Antibody Fv substitutions against a bacterial DUF4160 protein

The surface covered by this Fv was a mostly helical face of a bacterial DUF4160 domain-containing protein, along with the edge of the neighbouring strands. It mixed exposed leucines with acidic and basic side chains. All structures and binding outcomes here were computed, and none was measured.

Target sequence: MSPTVLRLGAYRFFFYSREESKPHVHVEEGNNTAKFWIEPVELAESHGFTTRKLHKIEQLVEDNVDLILKEWRGFHA

Starting Fv: VH: EVQLVQSGAEVKKPGSSVKVSCKASGGLDFSYSISWVRQAPGQGLEWMGGIILTLDIANYAQKFQGRVTITADESTSTAYMELSSLRSEDTAVYYCARRRLGYTKAEVSWGQGTLVTVSS VL: NFMLTQPHSVSESPGKTVTISCTRSSGDIDAYSVYWYQQRPGSAPTTVIYRHDKRASGVPDRFSGSIDSSSNSASLTISGLKTEDEADYYCQSKDDNPPYEVFGGGTKLTVL

A model of the two together, with the target as the first chain:
């Protein structure tokens, strides 16, 4: 079960149901995946995305950090 | 220091279209979004739509869906809003606003406004 | 879509403090950035507050913004009120999926 936090264009932002306590968000576009830490926003890992797309995704995460953190806290409550 | 300069006032007949331009002296690249906001005489601010350059996606208020087209040209740092099938109630001042994306410095700059008058 | 409700007008004497409210009808006020704009007659709006409580460049520190999650509202507070503060004030926020923006109805501030 991977609840979706936000969809922006072809990007899906979501959480895994894992026990990791550090706030983060996963993103996918087709077969491409990435993970970003949230406090602060920082790329953790990536598979398939170009560097240019990762910069764009990072900016989208930064612009939506309040929503992502609020949803994270609700998901791990 | 950042200036958004809009095209001049226009007088239009009902049923025609108008295309307003907005040139950003500070540039337009994937770090920005542009919103288009209008204000009828004596009324408040009304969001029409915007374009998120990071996504190259325009989004429109439901009220204007089908009549408005928003585009941007990064090479000229200019955004455009085209409103078709004009009616008298479309008489308003039309503003562009540029917002830098991001958590720490998301200030908004406004253009000077473009008066569009729709009359027979 | 959600609505942002502001009082139609507020008034206060020079030197006093005024607070303008902005209540969000659905969705959480604290999940999306709240902006405040000032508009003097005949002029384009200017940004006063961005991202809830950050003052735009050149805005005096007597202007402050806040949010209150329990009432699902934002507030613009102007202390040490001056006659030049007489203007219309608009709050604005957004939602996603898809992205869209909403303005409050505006508040006319009169300085008596």
């Amino acid at each position: 079960m991977s609840p979706t936090v936000l969809r922006l264009g072809a990007y899906r932002f979501f959480f895994y149901s894992r026990e990791e306590s550090k706030p983060h968000v996963h993103v996918e576009e087709g077969n491409n995946t990435a993970k970003f830490w949230i406090e602060p926003v920082e790329l953790a890992e990536s598979h398939g995305f170009t560097t240019r797309k990762l910069h764009k995704i990072e900016q989208l995460v930064e612009d939506n950090v309040d929503l992502i953190l609020k949803e994270w806290r609700g998901f791990h409550a | 220091e950042v200036q958004l300069v809009q095209s001049g006032a226009e007088v239009k007949k009902p049923g025609s279209s108008v295309k307003v331009s907005c040139k950003a002296s500070g540039g337009l690249d994937f770090s920005y979004s542009i919103s288009w906001v209008r204000q009828a005489p004596g009324q408040g601010l009304e969001w029409m739509g915007g374009i998120i350059l990071t996504l190259d996606i325009a989004n429109y208020a439901q009220k204007f869906q089908g009549r408005v087209t928003i585009t941007a040209d990064e090479s000229t740092s200019t955004a455009y809003m085209e409103l078709s099938s004009l009616r008298s109630e479309d008489t308003a001042v039309y503003y562009c606003a540029r917002r830098r994306l991001g958590y720490t410095k998301a200030e908004v700059s406004w253009g000077q406004g473009t008066l569009v008058t729709v009359s027979s | 879509n959600f609505m942002l409700t502001q009082p139609h007008s507020v008034s206060e004497s020079p030197g006093k403090t005024v607070t303008i409210s902005c209540t969000r009808s659905s969705g959480d006020i604290d999940a999306y950035s709240v902006y405040w704009y000032q508009q003097r007659p005949g002029s384009a709006p200017t940004t006063v507050i961005y991202r809830h409580d950050k003052r735009a460049s050149g805005v005096p520190d007597r202007f402050s913004g806040s949010i209150d999650s329990s009432s699902n509202s934002a507030s613009l507070t102007i202390s040490g009120l001056k006659t030049e503060d007489e203007a219309d004030y608009y709050c604005q926020s957004k939602d996603d999926n898809p992205p869209y923006e909403v303005f409050g109805g505006g508040t006319k501030l009169t300085v008596l």

Numbering is sequential along each chain rather than by an antibody scheme. Binder residues are marked VH or VL, and all others belong to the target. Each mutant was made from, and compared with, the working design, meaning the best one up to that point.

The first mutant combined T to Y at VH position 54 with D to Y at VL position 30. Swapped into the starting design, the pair impaired predicted binding. VH T54 had rested against target K56 and L60, and VL D30 had formed a salt bridge with K70. The mutant could not be placed reliably. Crowding at the first site or loss of charge at the second could have been responsible.

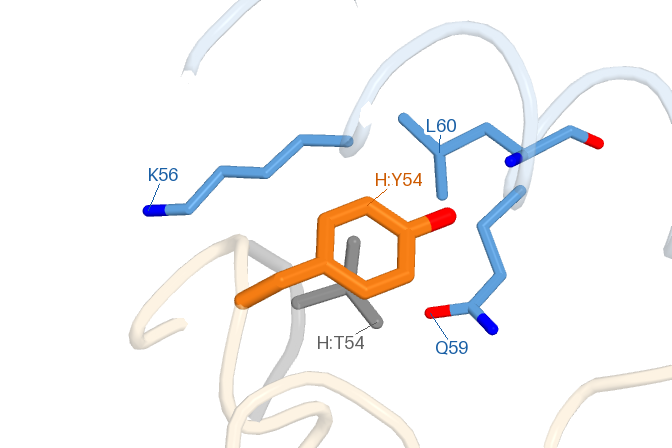
T to Y at VH position 54 near target K56, Q59 and L60, with the old side chain gray, the new one orange and target residues blue. These views use one predicted model apiece and draw its polar contacts as dashes; the text goes by what most predictions agree on, which may be fewer bonds.

In the model, H to N at VL position 52 appeared to leave the Fv worse at binding. This CDR-L2 histidine had only grazed target D66, and the mutant had no dependable pose. So faint a contact did not readily explain the loss.

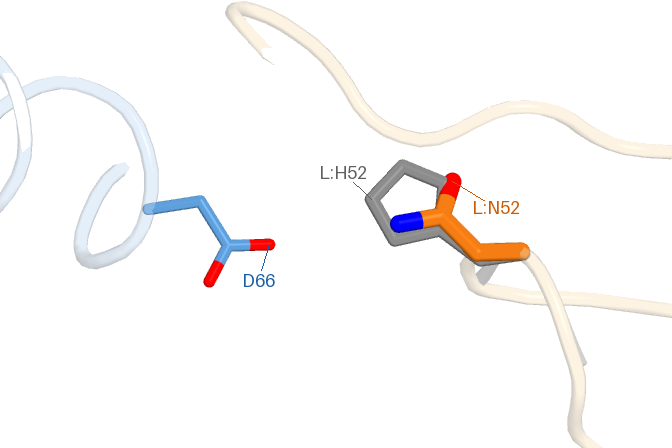
H to N at VL position 52, beside target D66.

Changing T to A at VH position 54 rendered the Fv far stickier in the prediction. The CDR-H2 alanine kept the contact with target L60 and gave up the one with K56, while VL R51 lost its salt bridge to D66. Those losses did not account for the gain, though a smaller side chain may have let the loop sit more comfortably against the helix. This became the working design.

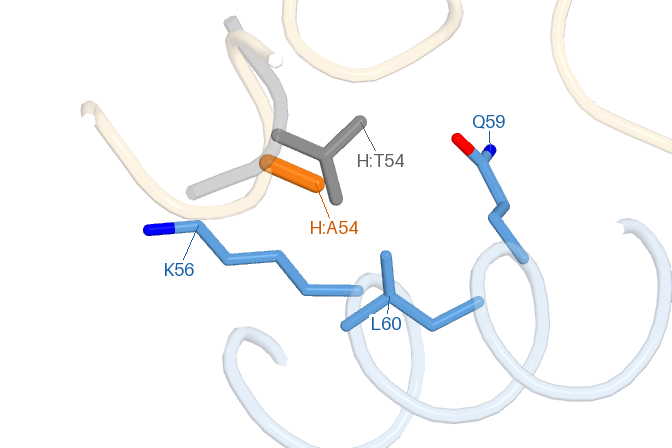
T to A at VH position 54, with target K56, Q59 and L60.

The Fv was next modified by H to N at VL position 52, now on the alanine background, and its predicted affinity fell sharply. Here the histidine had been hydrogen bonded to target D66, and no reliable complex emerged without it. Asparagine can also donate a hydrogen bond, but it may have lacked the reach.

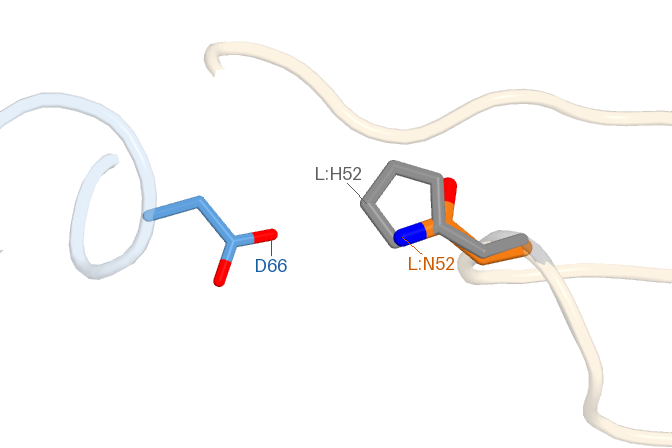
H to N at VL position 52, with target D66.

Introducing Y to N at VH position 103 together with N to T at VL position 97 greatly lowered predicted affinity. VH Y103 in CDR-H3 had lain against target V65 and shared a main-chain hydrogen bond with E62, whereas VL N97 in CDR-L3 had only brushed R7. Losing the ring was a plausible cause, but with two substitutions and no trustworthy pose, neither could be singled out.

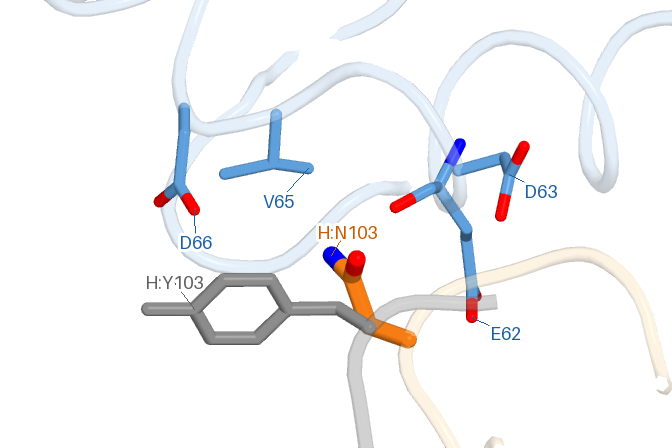
Y to N at VH position 103, with target E62, D63, V65 and D66.

Swapped into the working design, A to V at VH position 54 and A to S at VL position 31 severely impaired modelled binding. VH A54 had touched target L60, and VL A31 had made a backbone-to-backbone hydrogen bond with L67. The mutant's placement was uncertain. Valine restored a branched shape much like the earlier threonine, which fitted the idea of a cramped site, although the serine may also have contributed.

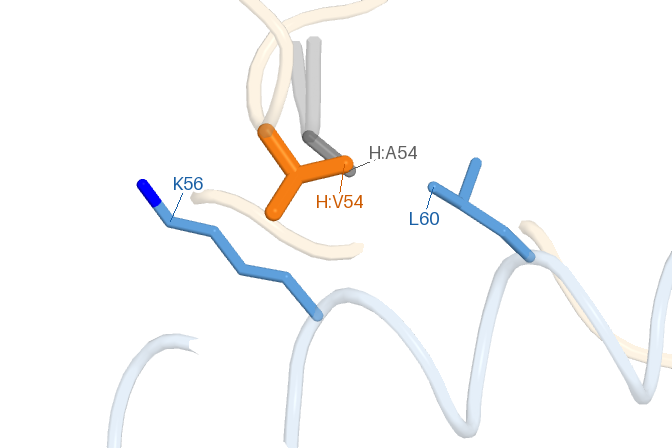
A to V at VH position 54, near target K56 and L60.

As modelled, L to I at VH position 55 plus H to Y at VL position 52 appeared to leave the Fv better at binding. The isoleucine stayed on the hydrophobic patch at target L8 and Y11 but lost L60, and the tyrosine replaced the hydrogen bond to D66 with a marginal contact. Elsewhere, VH A54 reached K56, VH I57 settled against G9, and VL R51 regained its salt bridge with D66. The benefit may have come from this wider adjustment, and both substitutions were carried forward.

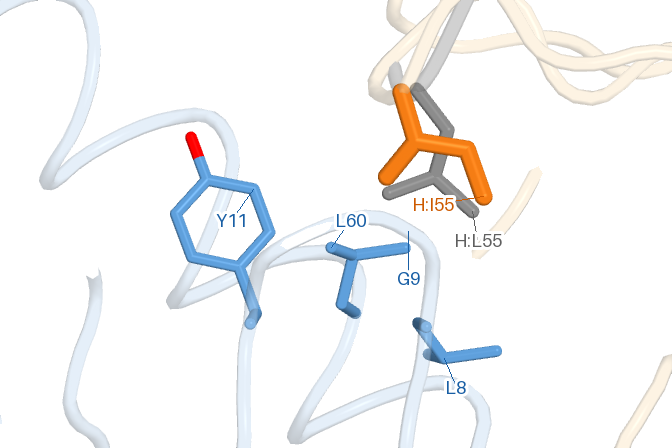
L to I at VH position 55, with target L8, G9, Y11 and L60.

Changing I to M at VH position 57 rendered the Fv about as sticky as before in the prediction. The isoleucine had leaned on target G9, in a loop, while the methionine only skimmed it. VH I55 picked up G9, perhaps compensating, and VH A54 lost K56. The working design kept isoleucine.

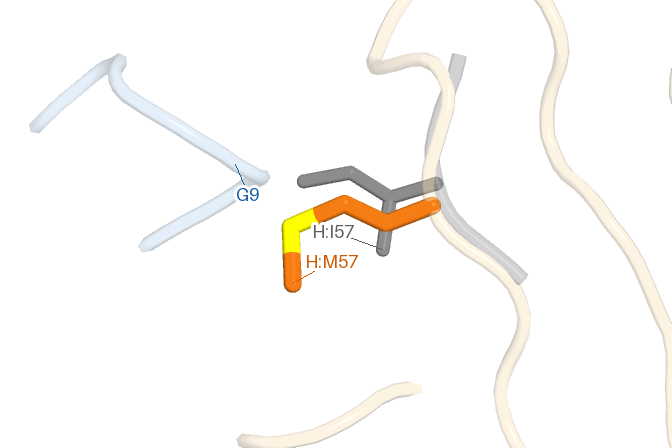
I to M at VH position 57, beside target G9.

The next modification was Y to H at VH position 103, and computed affinity held steady. The tyrosine's contact with target V65 gave way to a light touch on E62, suggesting that packing against V65 was dispensable, at least with another ring in place. The tyrosine was retained.

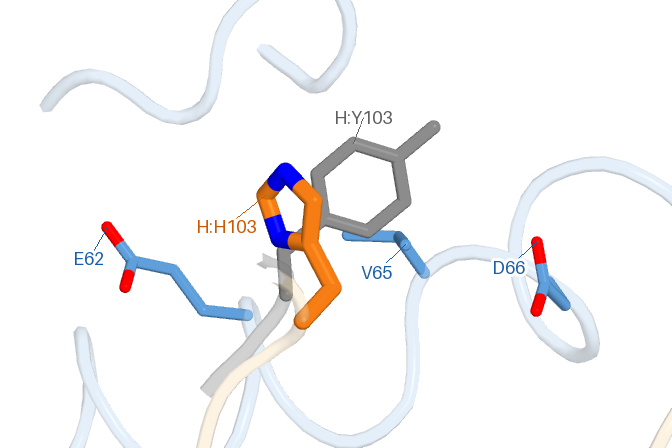
Y to H at VH position 103, with target E62, V65 and D66.

Introducing I to V at VH position 55 and Y to K at VL position 52 kept predicted affinity about level. Valine still covered target L8 and Y11, and lysine turned the weak contact with D66 into a salt bridge. However, VL R51 switched from D66 to D63, and VL K94 lost its own bridge to D63. The charges seemed to have traded partners for no net benefit, and neither substitution was kept.

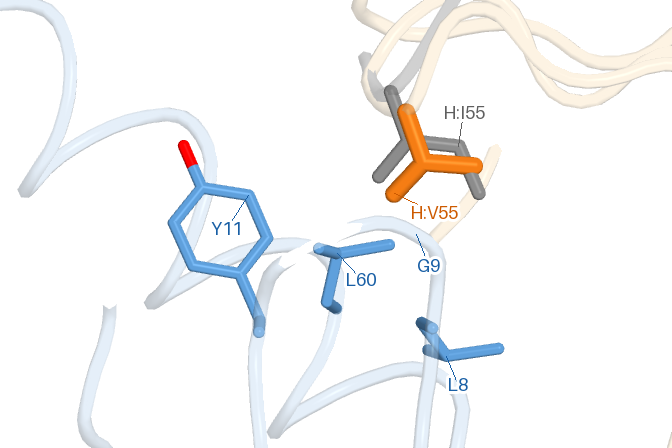
I to V at VH position 55, with target L8, G9, Y11 and L60.

Placed in the working design, S to F at VL position 33 badly impaired predicted binding. The small CDR-L1 serine had been just within reach of target D66, and the mutant gave no credible pose. A bulky nonpolar ring probably fitted poorly beside the acidic D63 and D66.

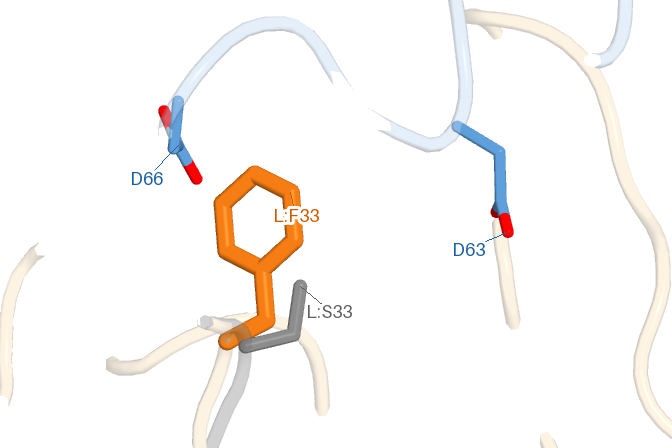
S to F at VL position 33, near target D63 and D66.

In the model, G to S at VH position 102 appeared to make the Fv a better binder. The glycine backbone had hydrogen bonded to target D63, while the serine merely brushed E62. The new interactions arose elsewhere: VH Y103 gained a backbone hydrogen bond to E62 and a hydrogen bond to D66, and VH I55 reached L60. Against that, VH I57 loosened from G9 and the bridge from VL R51 to D66 broke. Serine may have favored a CDR-H3 shape that presented the tyrosine better, and it joined the working design.

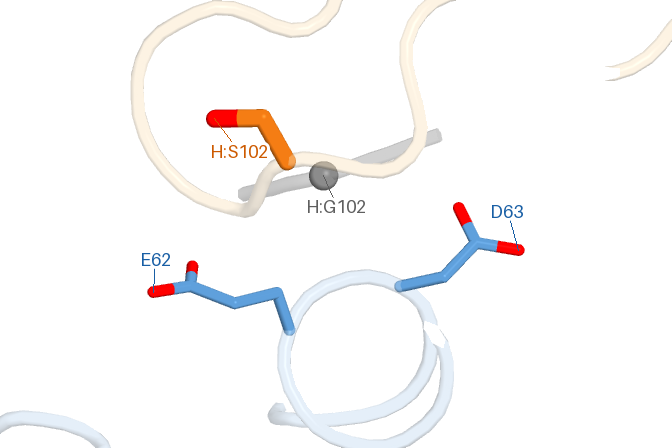
G to S at VH position 102, with target E62 and D63.

Together, F to H at VH position 30 and Y to S at VL position 52 rendered the Fv far less sticky in the prediction. VH F30 in CDR-H1 had stretched across target H55, K56 and Q59, while VL Y52 had hardly met D66. No reliable pose remained. A smaller, more polar ring may have covered the helix less well, but a short side chain at VL 52 had also fared poorly before.

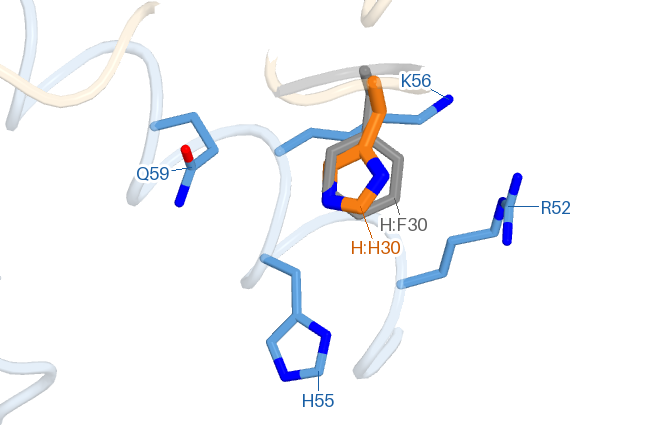
F to H at VH position 30, with target R52, H55, K56 and Q59.

The Fv was then modified by I to M at VH position 57 and D to V at VL position 96, and its expected affinity hardly moved. Both residues at VH 57 only grazed target G9. The valine in CDR-L3 lay against L6 as the aspartate had, so that contact apparently needed no charge. VL N97 gained a contact with L6 and a hydrogen bond to the R7 backbone, without evident benefit. The pair was not kept.

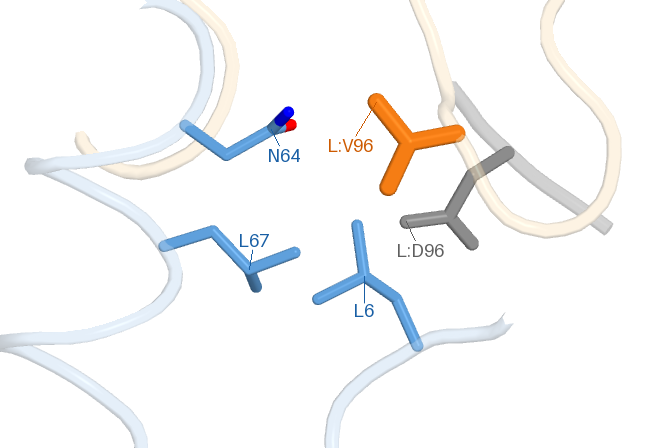
D to V at VL position 96, with target L6, N64 and L67.

Introducing D to E at VL position 30 roughly preserved predicted affinity. Glutamate lost the aspartate's close packing against target K70 but held the salt bridge, which suggested that charge mattered more than length here. The aspartate stayed.

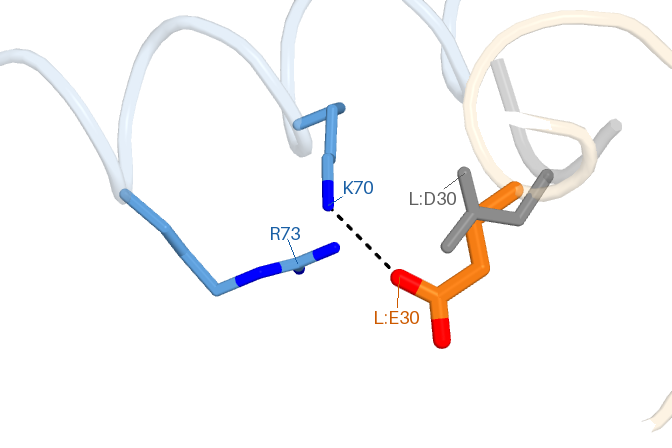
D to E at VL position 30, near target K70 and R73.

Swapped into the working design, A to D at VH position 54 greatly impaired computed binding. Alanine had sat against target L60, and the mutant could not be positioned with confidence. Despite the nearby basic R52 and K56, pressing a larger, charged group against a leucine was probably too costly.

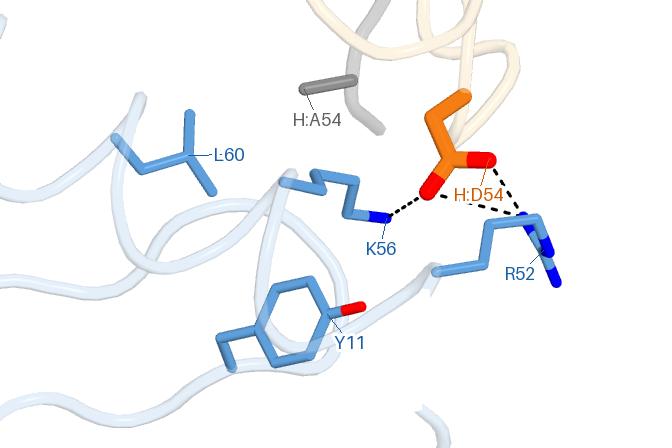
A to D at VH position 54, with target Y11, R52, K56 and L60.

As modelled, K to R at VL position 94 appeared to leave the Fv no better or worse at binding. Arginine kept the salt bridge with target D63 and added hydrogen bonds to the D63 backbone and to N64. The shared positive charge seemed sufficient, perhaps because the extra bonds only replaced ones to water. The lysine remained.

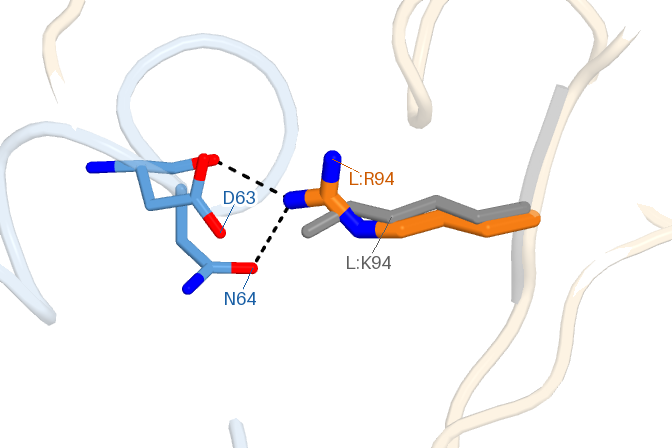
K to R at VL position 94, with target D63 and N64.

The best design overall carried T to A at VH position 54, L to I at VH position 55, G to S at VH position 102 and H to Y at VL position 52. It had a confidently modelled interface and was predicted to bind far better than the start.

Final Fv: VH: EVQLVQSGAEVKKPGSSVKVSCKASGGLDFSYSISWVRQAPGQGLEWMGGIILAIDIANYAQKFQGRVTITADESTSTAYMELSSLRSEDTAVYYCARRRLSYTKAEVSWGQGTLVTVSS VL: NFMLTQPHSVSESPGKTVTISCTRSSGDIDAYSVYWYQQRPGSAPTTVIYRYDKRASGVPDRFSGSIDSSSNSASLTISGLKTEDEADYYCQSKDDNPPYEVFGGGTKLTVL

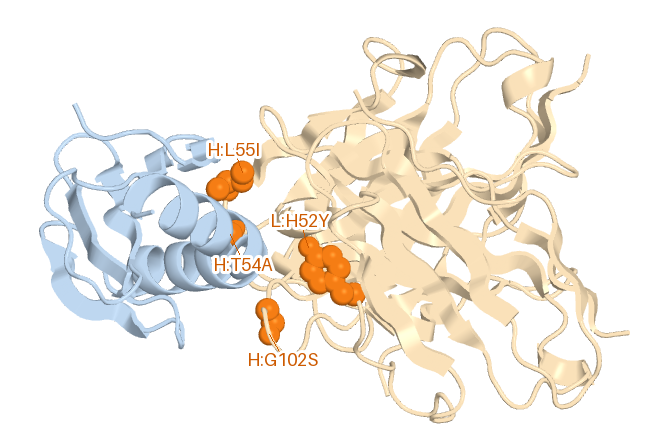
The whole final complex, with the target pale blue, the Fv pale orange and side chains that differ from the start as orange spheres.

Taken together, the predictions favored a nonpolar VH patch next to a set of matched charges. The clearest preference was for a small alanine at VH 54 against target L60. Beside it sat an aliphatic residue at VH 55 on L8 and Y11, and VH F30 across H55, K56 and Q59. In CDR-H3, serine was preferred to glycine at VH 102, with VH Y103 lying along E62, V65 and D66. Target D63 was paired with positive side chains at VH 99 and VL 94, and K70 with acidic ones at VL 28 and VL 30, while VL A31 and VL Y32 held L67. Several of these positions were never varied alone, so their importance was inferred largely from contacts.

The predictions argued against a larger or charged residue at VH 54, a bulky ring at VL 33 and a short polar residue such as asparagine at VL 52. They tolerated swaps that preserved charge at VL 30 and VL 94, but an extra hydrogen bond or salt bridge did not by itself signal better predicted binding.